The target was a C-type lectin domain-containing protein from the melanogaster group, possibly a single domain of it.

Target sequence: MFKSCIYCFLTFLTCNLHGFVAARQVNPIRSVCLLNDPPNQCGEFCLEALKPMLDHIALHQKEWSTCDPQKLNDSQERLDRIESNLQKLLDQREASSKNMDRIEAQLAALQESLSKAGKGRISNLFTRIGTRLIFIEKEIRQTWKGAEAICRQMGGHLATIQDQSDLNAIVGKLDRGCSYWLGLSDEAKEGEFISMASGRPAPFLKWKVGQPNNFQGRDHCVDIYNGEMYDTDCNDPEYFICEAVG

Starting minibinder sequence: QYISKKRLVMLVQDYLLQQNPEAKKEHEDRWYELMANGATLAEIAQMLEEVMAKYFPEDYKASLKQ

Folding the sequences together gives this model.
Amino acid sequence: MFKSCIYCFLTFLTCNLHGFVAARQVNPIRSVCLLNDPPNQCGEFCLEALKPMLDHIALHQKEWSTCDPQKLNDSQERLDRIESNLQKLLDQREASSKNMDRIEAQLAALQESLSKAGKGRISNLFTRIGTRLIFIEKEIRQTWKGAEAICRQMGGHLATIQDQSDLNAIVGKLDRGCSYWLGLSDEAKEGEFISMASGRPAPFLKWKVGQPNNFQGRDHCVDIYNGEMYDTDCNDPEYFICEAVG
Amino acid sequence: QYISKKRLVMLVQDYLLQQNPEAKKEHEDRWYELMANGATLAEIAQMLEEVMAKYFPEDYKASLKQ
């Protein structure tokens, strides 16, 4: 679906061409084909679409017919001010764009410096998956707390999914039919799933229909199975997913 | 391969729901309503038990005997 008002506006204009049927008297102007057009052509519609502009011209035509030098000079001064203001806005936009480029270069340099300072604090086992540095354990099962401890030893936490795009990228790397721990738990307060990475509520959840259900009163940790989330007993041994700090 | 009791139960229930489109639709519709209304985890669990008892009474009875 279109989310841009600009695209919706353009689409609306093209779709509403049939809405105007009012008849209008057409001036006999040379080179205008309105008098020679077949009936039912867009001429009547085009005239109705232009009516606000034509009415504006007609309303102000008396003002234009006076040859008042003072009024003409005032109009020119207003046009000059508008042009000057437009140029200022264009210059401000270019300066803002250059400032943004400079800030981005400074951020990149800072990120490189932080990477050098932090080298050896984040395991080389992390790889880029989508926009994230992720490690997927597919060989050794752990309890939820055991998995979090391993992720911390690697310089991270059990992963927290940020949005649908992040979920899709991670799930694309998971084996079907296997469960993987995520960094979410409601152990502190039932029904409130808190991220180990941020200490805040989960930013994104994709529950399997019928979940969460606190099965037999023991399900306080979140895993992912075949692309969907469940609350599961924290003591079950599962594979797991780590995200790097920072 | 280890499979937890929860995982096994959920797989069986999912299989049964796939066999009956009416049951699956009722389960999904009630789940979305419960989530929109901020239902407790116990209410979500009870809703599934009601659906299973309604549409799969023999399988539900068998699960109670275990």

All structures were computed, and the effects on binding are predictions that have not been tested by experiment.

## Gln1 to Tyr

The first candidate changed binder Gln1, a loop residue that only grazed target Arg141, Gly177 and Cys178, to Tyr. Predicted binding worsened relative to the starting design, which remained the baseline. The variant could not be placed reliably, and such marginal contacts did not explain the loss.

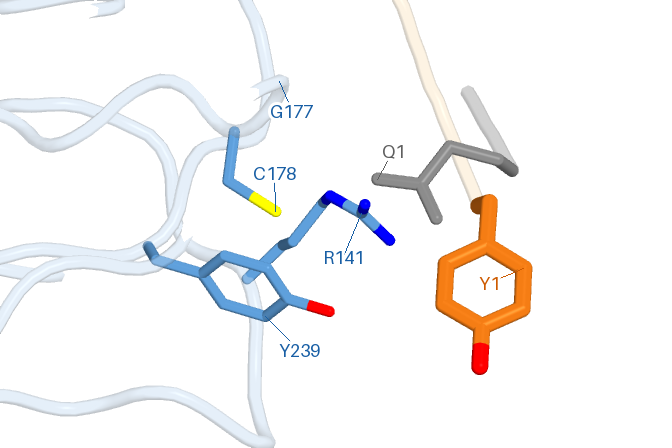
Gln1 (gray) to Tyr (orange), overlaid on the baseline pose, with target Arg141, Gly177, Cys178 and Tyr239 (blue). Only one of the repeated predictions is pictured each time, with dashes for its possible hydrogen bonds; the discussion ignores those that don't recur across predictions.

## Tyr2 to Arg

Binder Tyr2, a loop residue that hydrogen-bonded to target Asp236 and rested against Pro237, was changed to Arg. Predicted affinity fell, and no dependable pose emerged. Although Arg can pair with aspartate, it may have been a poor replacement for a ring lying against proline.

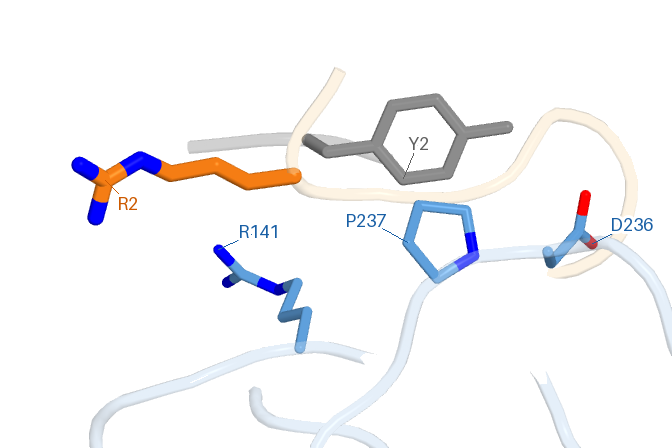
Tyr2 to Arg, overlaid near target Arg141, Asp236 and Pro237.

## Leu11 to Tyr

In the binder's first helix, Leu11, which lay against target Tyr225, was changed to Tyr. The substitution was predicted to impair binding. Tyr11 made no stable contact and the binder shifted, suggesting that the ring did not fit where leucine had.

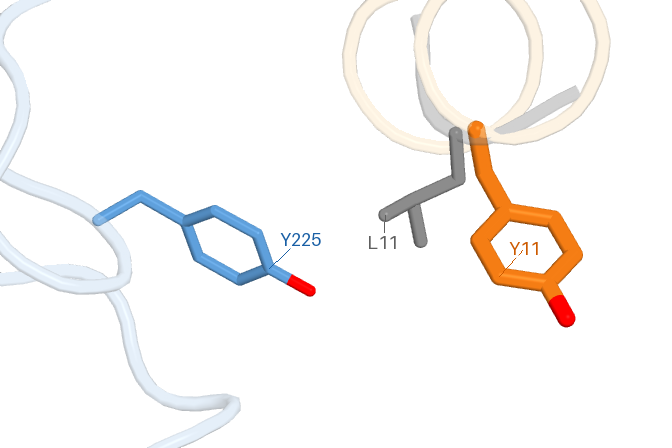
Leu11 to Tyr beside target Tyr225.

## Arg7 to Phe

Arg7, in the binder's first helix, was changed to Phe. It had formed a salt bridge with target Asp223, hydrogen-bonded to Ser179 and packed against Tyr225 and Tyr230. The modelled interface was far poorer than the baseline's, with no reliable pose. Phe can pack against tyrosines, but probably could not compensate for the lost polar interactions.

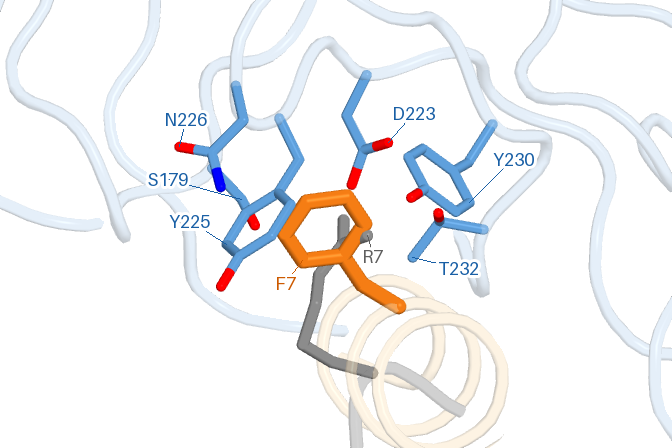
Arg7 to Phe, overlaid near target Ser179, Asp223, Tyr225 and Tyr230.

## Arg7 to Leu

The same binder Arg7, the partner of target Asp223 and Ser179, was next changed to Leu. Predicted binding deteriorated sharply, and the binder's placement was uncertain. An aliphatic chain thus fared like an aromatic one, implying that hydrophobicity alone was insufficient here.

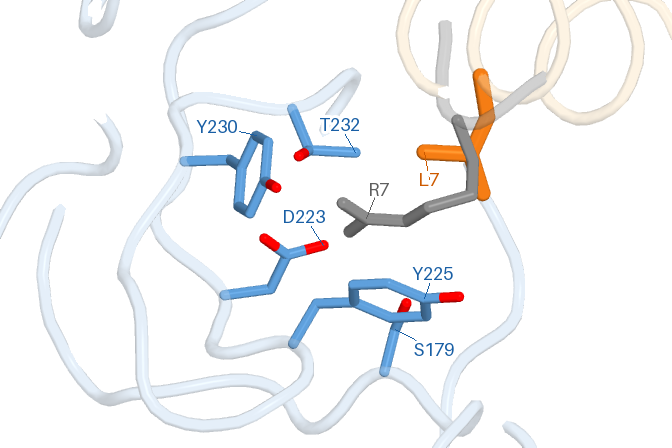
Arg7 to Leu, overlaid near target Ser179, Asp223, Tyr225 and Tyr230.

## Leu11 to Met

This candidate changed binder Leu11, the neighbour of target Tyr225, to Met. Expected affinity dropped steeply, and no trustworthy pose was obtained. Since Met is also hydrophobic, leucine's compact, branched shape may have been what suited the site.

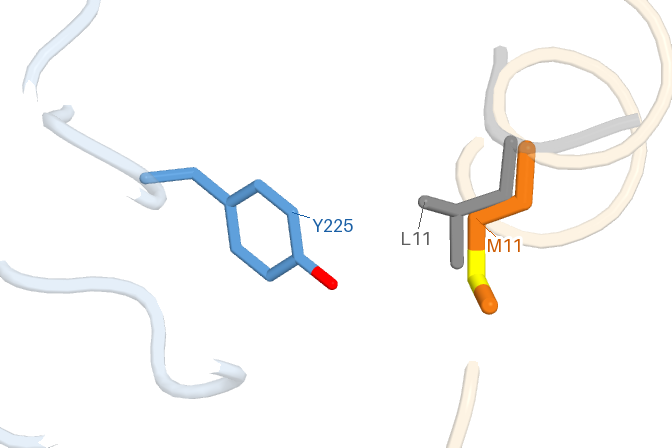
Leu11 to Met, overlaid beside target Tyr225.

## His27 to Arg

In the binder's second helix, His27, which touched target Val209, was changed to Arg. A severe impairment was predicted, and the new contacts could not be established. A long, charged side chain was perhaps unwelcome beside the nonpolar valine and near target Lys208.

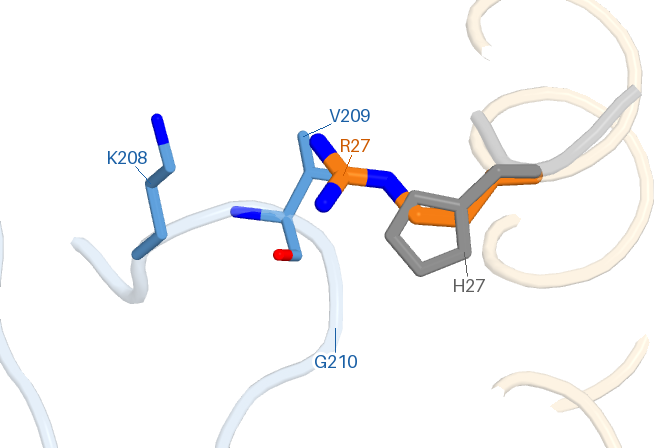
His27 to Arg, overlaid near target Lys208, Val209 and Gly210.

## Leu41 to Arg

Leu41, in the binder's third helix, packed against target loop residues Pro212, Asn213 and Asn214 and was changed to Arg. The modelled interface was far better, and this candidate became the baseline.

Arg41 kept those contacts while adding salt bridges to target Asp186, Glu190 and Asp231 and a hydrogen bond to the Asp219 backbone. Its long stem apparently served in place of leucine while its charged tip reached an acidic cluster. Elsewhere, binder Lys5 and Met35 gained contact with target Phe215 and Pro212, respectively. Binder Lys6 lost its packing against target Asp219 and Asp231 but kept both salt bridges.

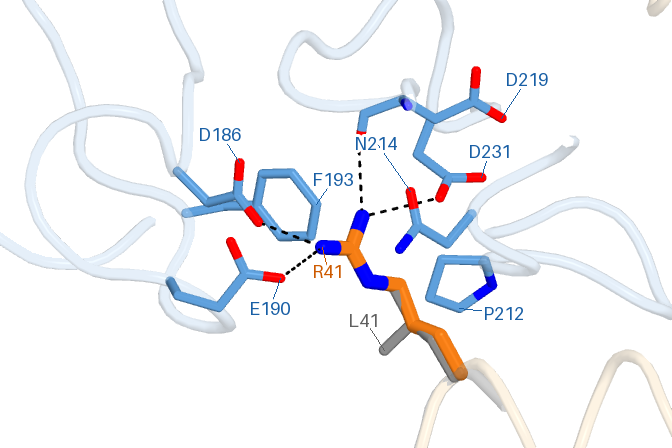
Leu41 to Arg in the new pose, with target Asp186, Glu190, Pro212, Asp219 and Asp231.

## Asp59 to Glu

Asp59, in the binder's fourth helix, had no persistent target contact and was changed to Glu. Predicted binding improved, and Glu59 was carried forward with Arg41. It likewise made no stable contact, so the interface offered no explanation, although glutamate's greater helix propensity may have helped.

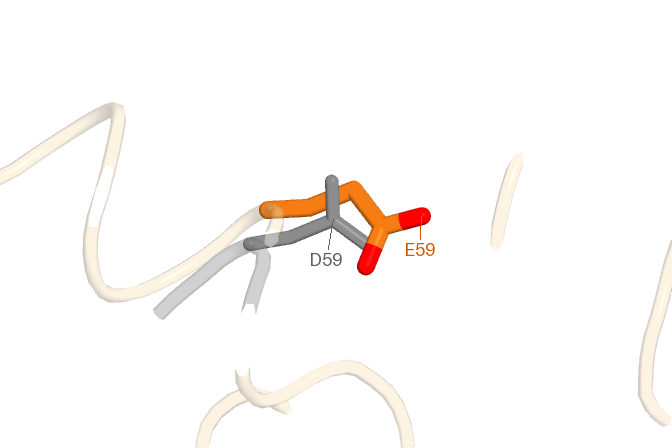
Asp59 to Glu, with no target residue close enough to show.

## Leu11 to Tyr with Arg41 and Glu59

Binder Leu11, still against target Tyr225, was changed to Tyr in the updated baseline. Computed affinity fell greatly. Tyr11 again found no lasting partner, and a contact between binder Met10 and target Phe215 disappeared, consistent with the larger ring disturbing how the helix sat.

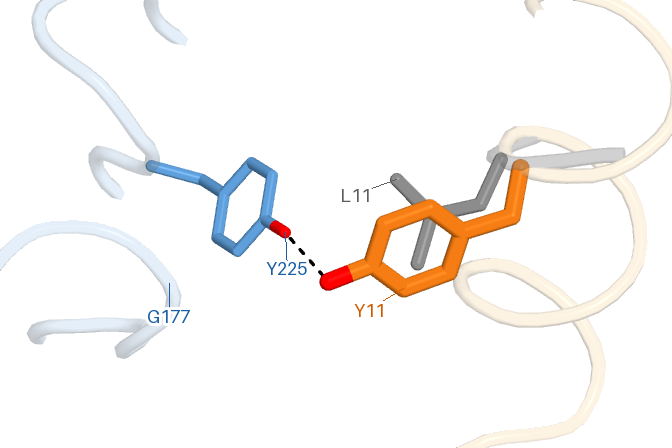
Leu11 to Tyr near target Gly177 and Tyr225.

## Arg7 to Leu with Arg41 and Glu59

The binder substitution Arg7 to Leu was also repeated, replacing the partner of target Ser179, Asp223, Tyr225 and Tyr230. The prediction was again a large impairment, without a credible pose. The salt bridges of binder Arg41 evidently had not made Arg7 dispensable.

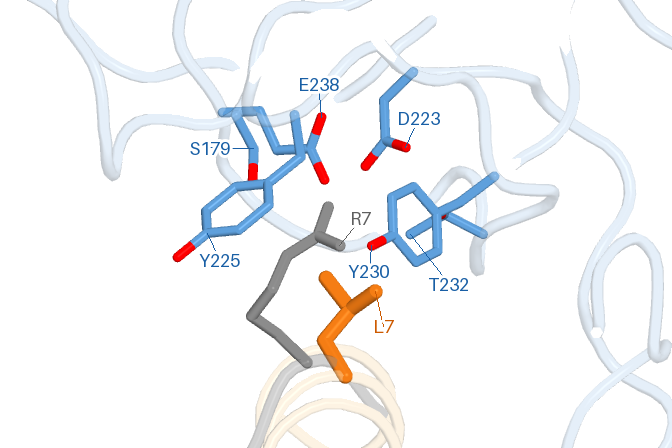
Arg7 to Leu, overlaid near target Ser179, Asp223, Tyr225 and Tyr230.

## Ile44 to Tyr

In the binder's third helix, Ile44, which sat against the target loop at Gly210 and Pro212, was changed to Tyr. The computed interface was much worse than the baseline's. Tyr44 touched target Pro212 and Asn213. Binder Arg41 gained contacts with target Phe193 and His220, but binder Lys5 and Met35 lost theirs with target Phe215 and Pro212. The bulky ring may have spoiled a close fit against the loop.

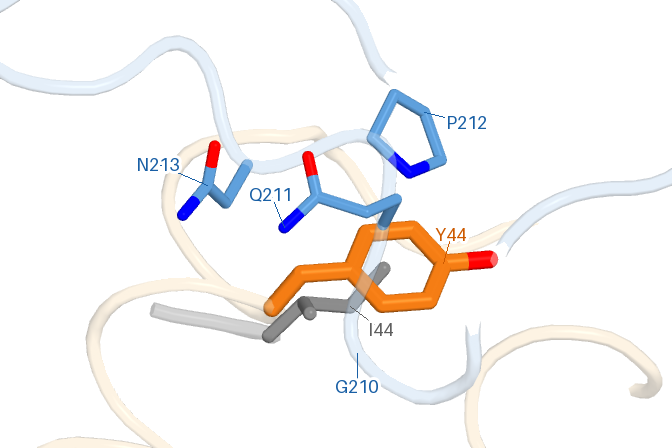
Ile44 to Tyr beside target Gly210, Gln211, Pro212 and Asn213.

## Leu48 to Asn

One helical turn further along, binder Leu48, which made no consistent target contact, was changed to Asn. Predicted binding strengthened, and Asn48 joined the baseline. It packed against target Gly210 and hydrogen-bonded to its backbone. Glycine leaves its backbone accessible, which probably suited a short amide better than leucine.

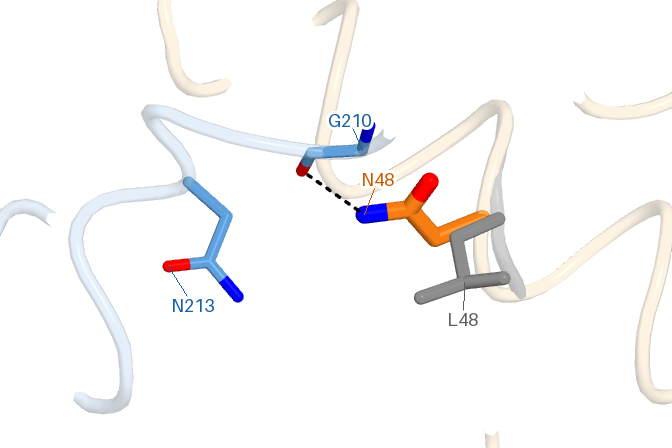
Leu48 to Asn in the new pose, with target Gly210 and Asn213.

## Lys6 to Asn

Lys6, in the binder's first helix, was changed to Asn. It had formed salt bridges with target Asp219 and Asp231, hydrogen-bonded to Gln211, Asn213 and the Asp231 backbone, and lain against Phe215 and Tyr230. Predicted affinity declined. Asn6 kept the Phe215 contact and the backbone bond, and hydrogen-bonded to Asp219. The shorter, neutral side chain thus seemed only a partial replacement.

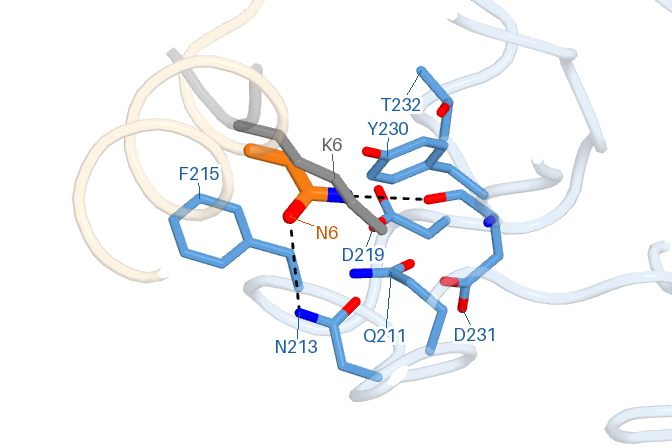
Lys6 to Asn among target Gln211, Asn213, Phe215, Asp219 and Asp231.

## Lys6 to Leu

Binder Lys6, with the same network around target Asp219 and Asp231, was then changed to Leu. Binding was predicted to suffer severely, and the pose was unresolved. Leu offers neither charge nor side-chain hydrogen bonds, which plausibly explains a greater loss than with Asn.

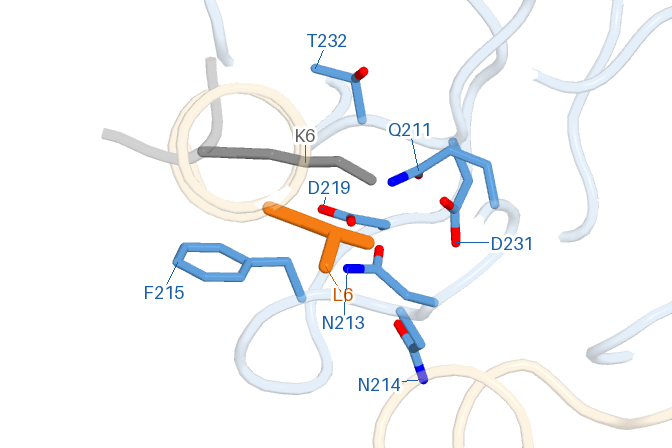
Lys6 to Leu, overlaid near target Gln211, Asn213, Asp219 and Asp231.

## Val9 to Asn

Val9, which touched target Phe215 from the binder's first helix, was changed to Asn. The modelled interface was about as good as before, and the baseline was retained. Asn9 still met Phe215, although binder Lys5 no longer did, suggesting that this position tolerated a small polar residue.

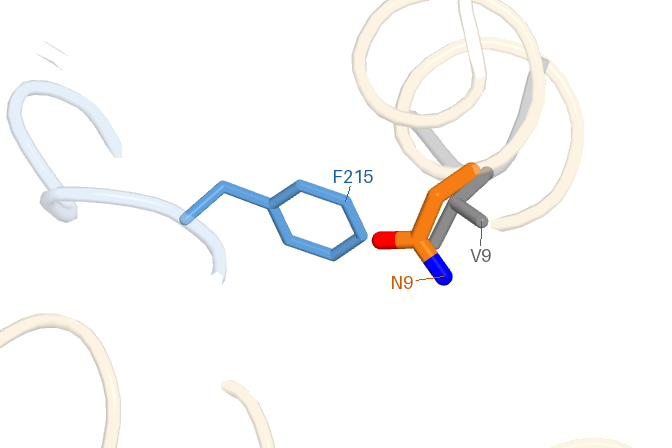
Val9 to Asn beside target Phe215.

## Preferences of the target

The best design combined Leu41 to Arg, Asp59 to Glu and Leu48 to Asn. Its interface was modelled with confidence, and its predicted binding was far better than that of the starting design.

Final sequence: QYISKKRLVMLVQDYLLQQNPEAKKEHEDRWYELMANGATRAEIAQMNEEVMAKYFPEEYKASLKQ

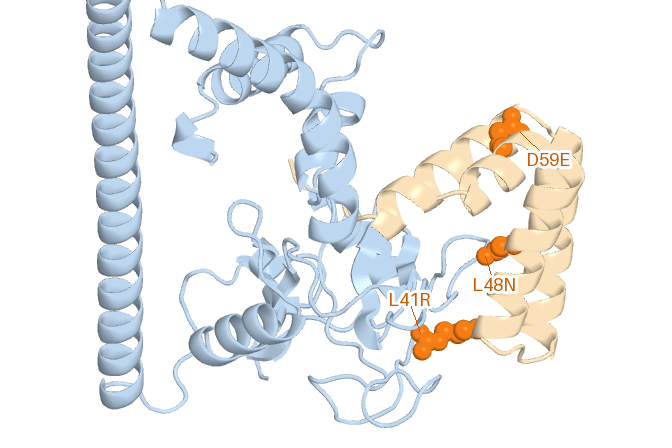
The final complex, with the target pale blue, the binder pale orange and the substituted side chains as orange spheres.

The predictions favoured long, positively charged binder side chains at three acidic sites on the target: Lys6 at Asp219 and Asp231, Arg7 at Asp223, and Arg41 at Asp186, Glu190 and Asp231. Hydrophobic residues fared far worse at all three positions. The benefit of charge was local, however, since Arg was poorer than the binder's Tyr2 or His27.

The models also favoured branched aliphatic residues at binder positions 11 and 44, against target Tyr225 and the loop around Pro212, and disfavoured Tyr at either position and Met at 11. Binder Trp31 also lay along that loop but was never varied. A short hydrogen-bonding amide was preferred at binder position 48, facing target Gly210. Position 9 accepted Val or Asn, and Glu was favoured over Asp at position 59, away from the interface.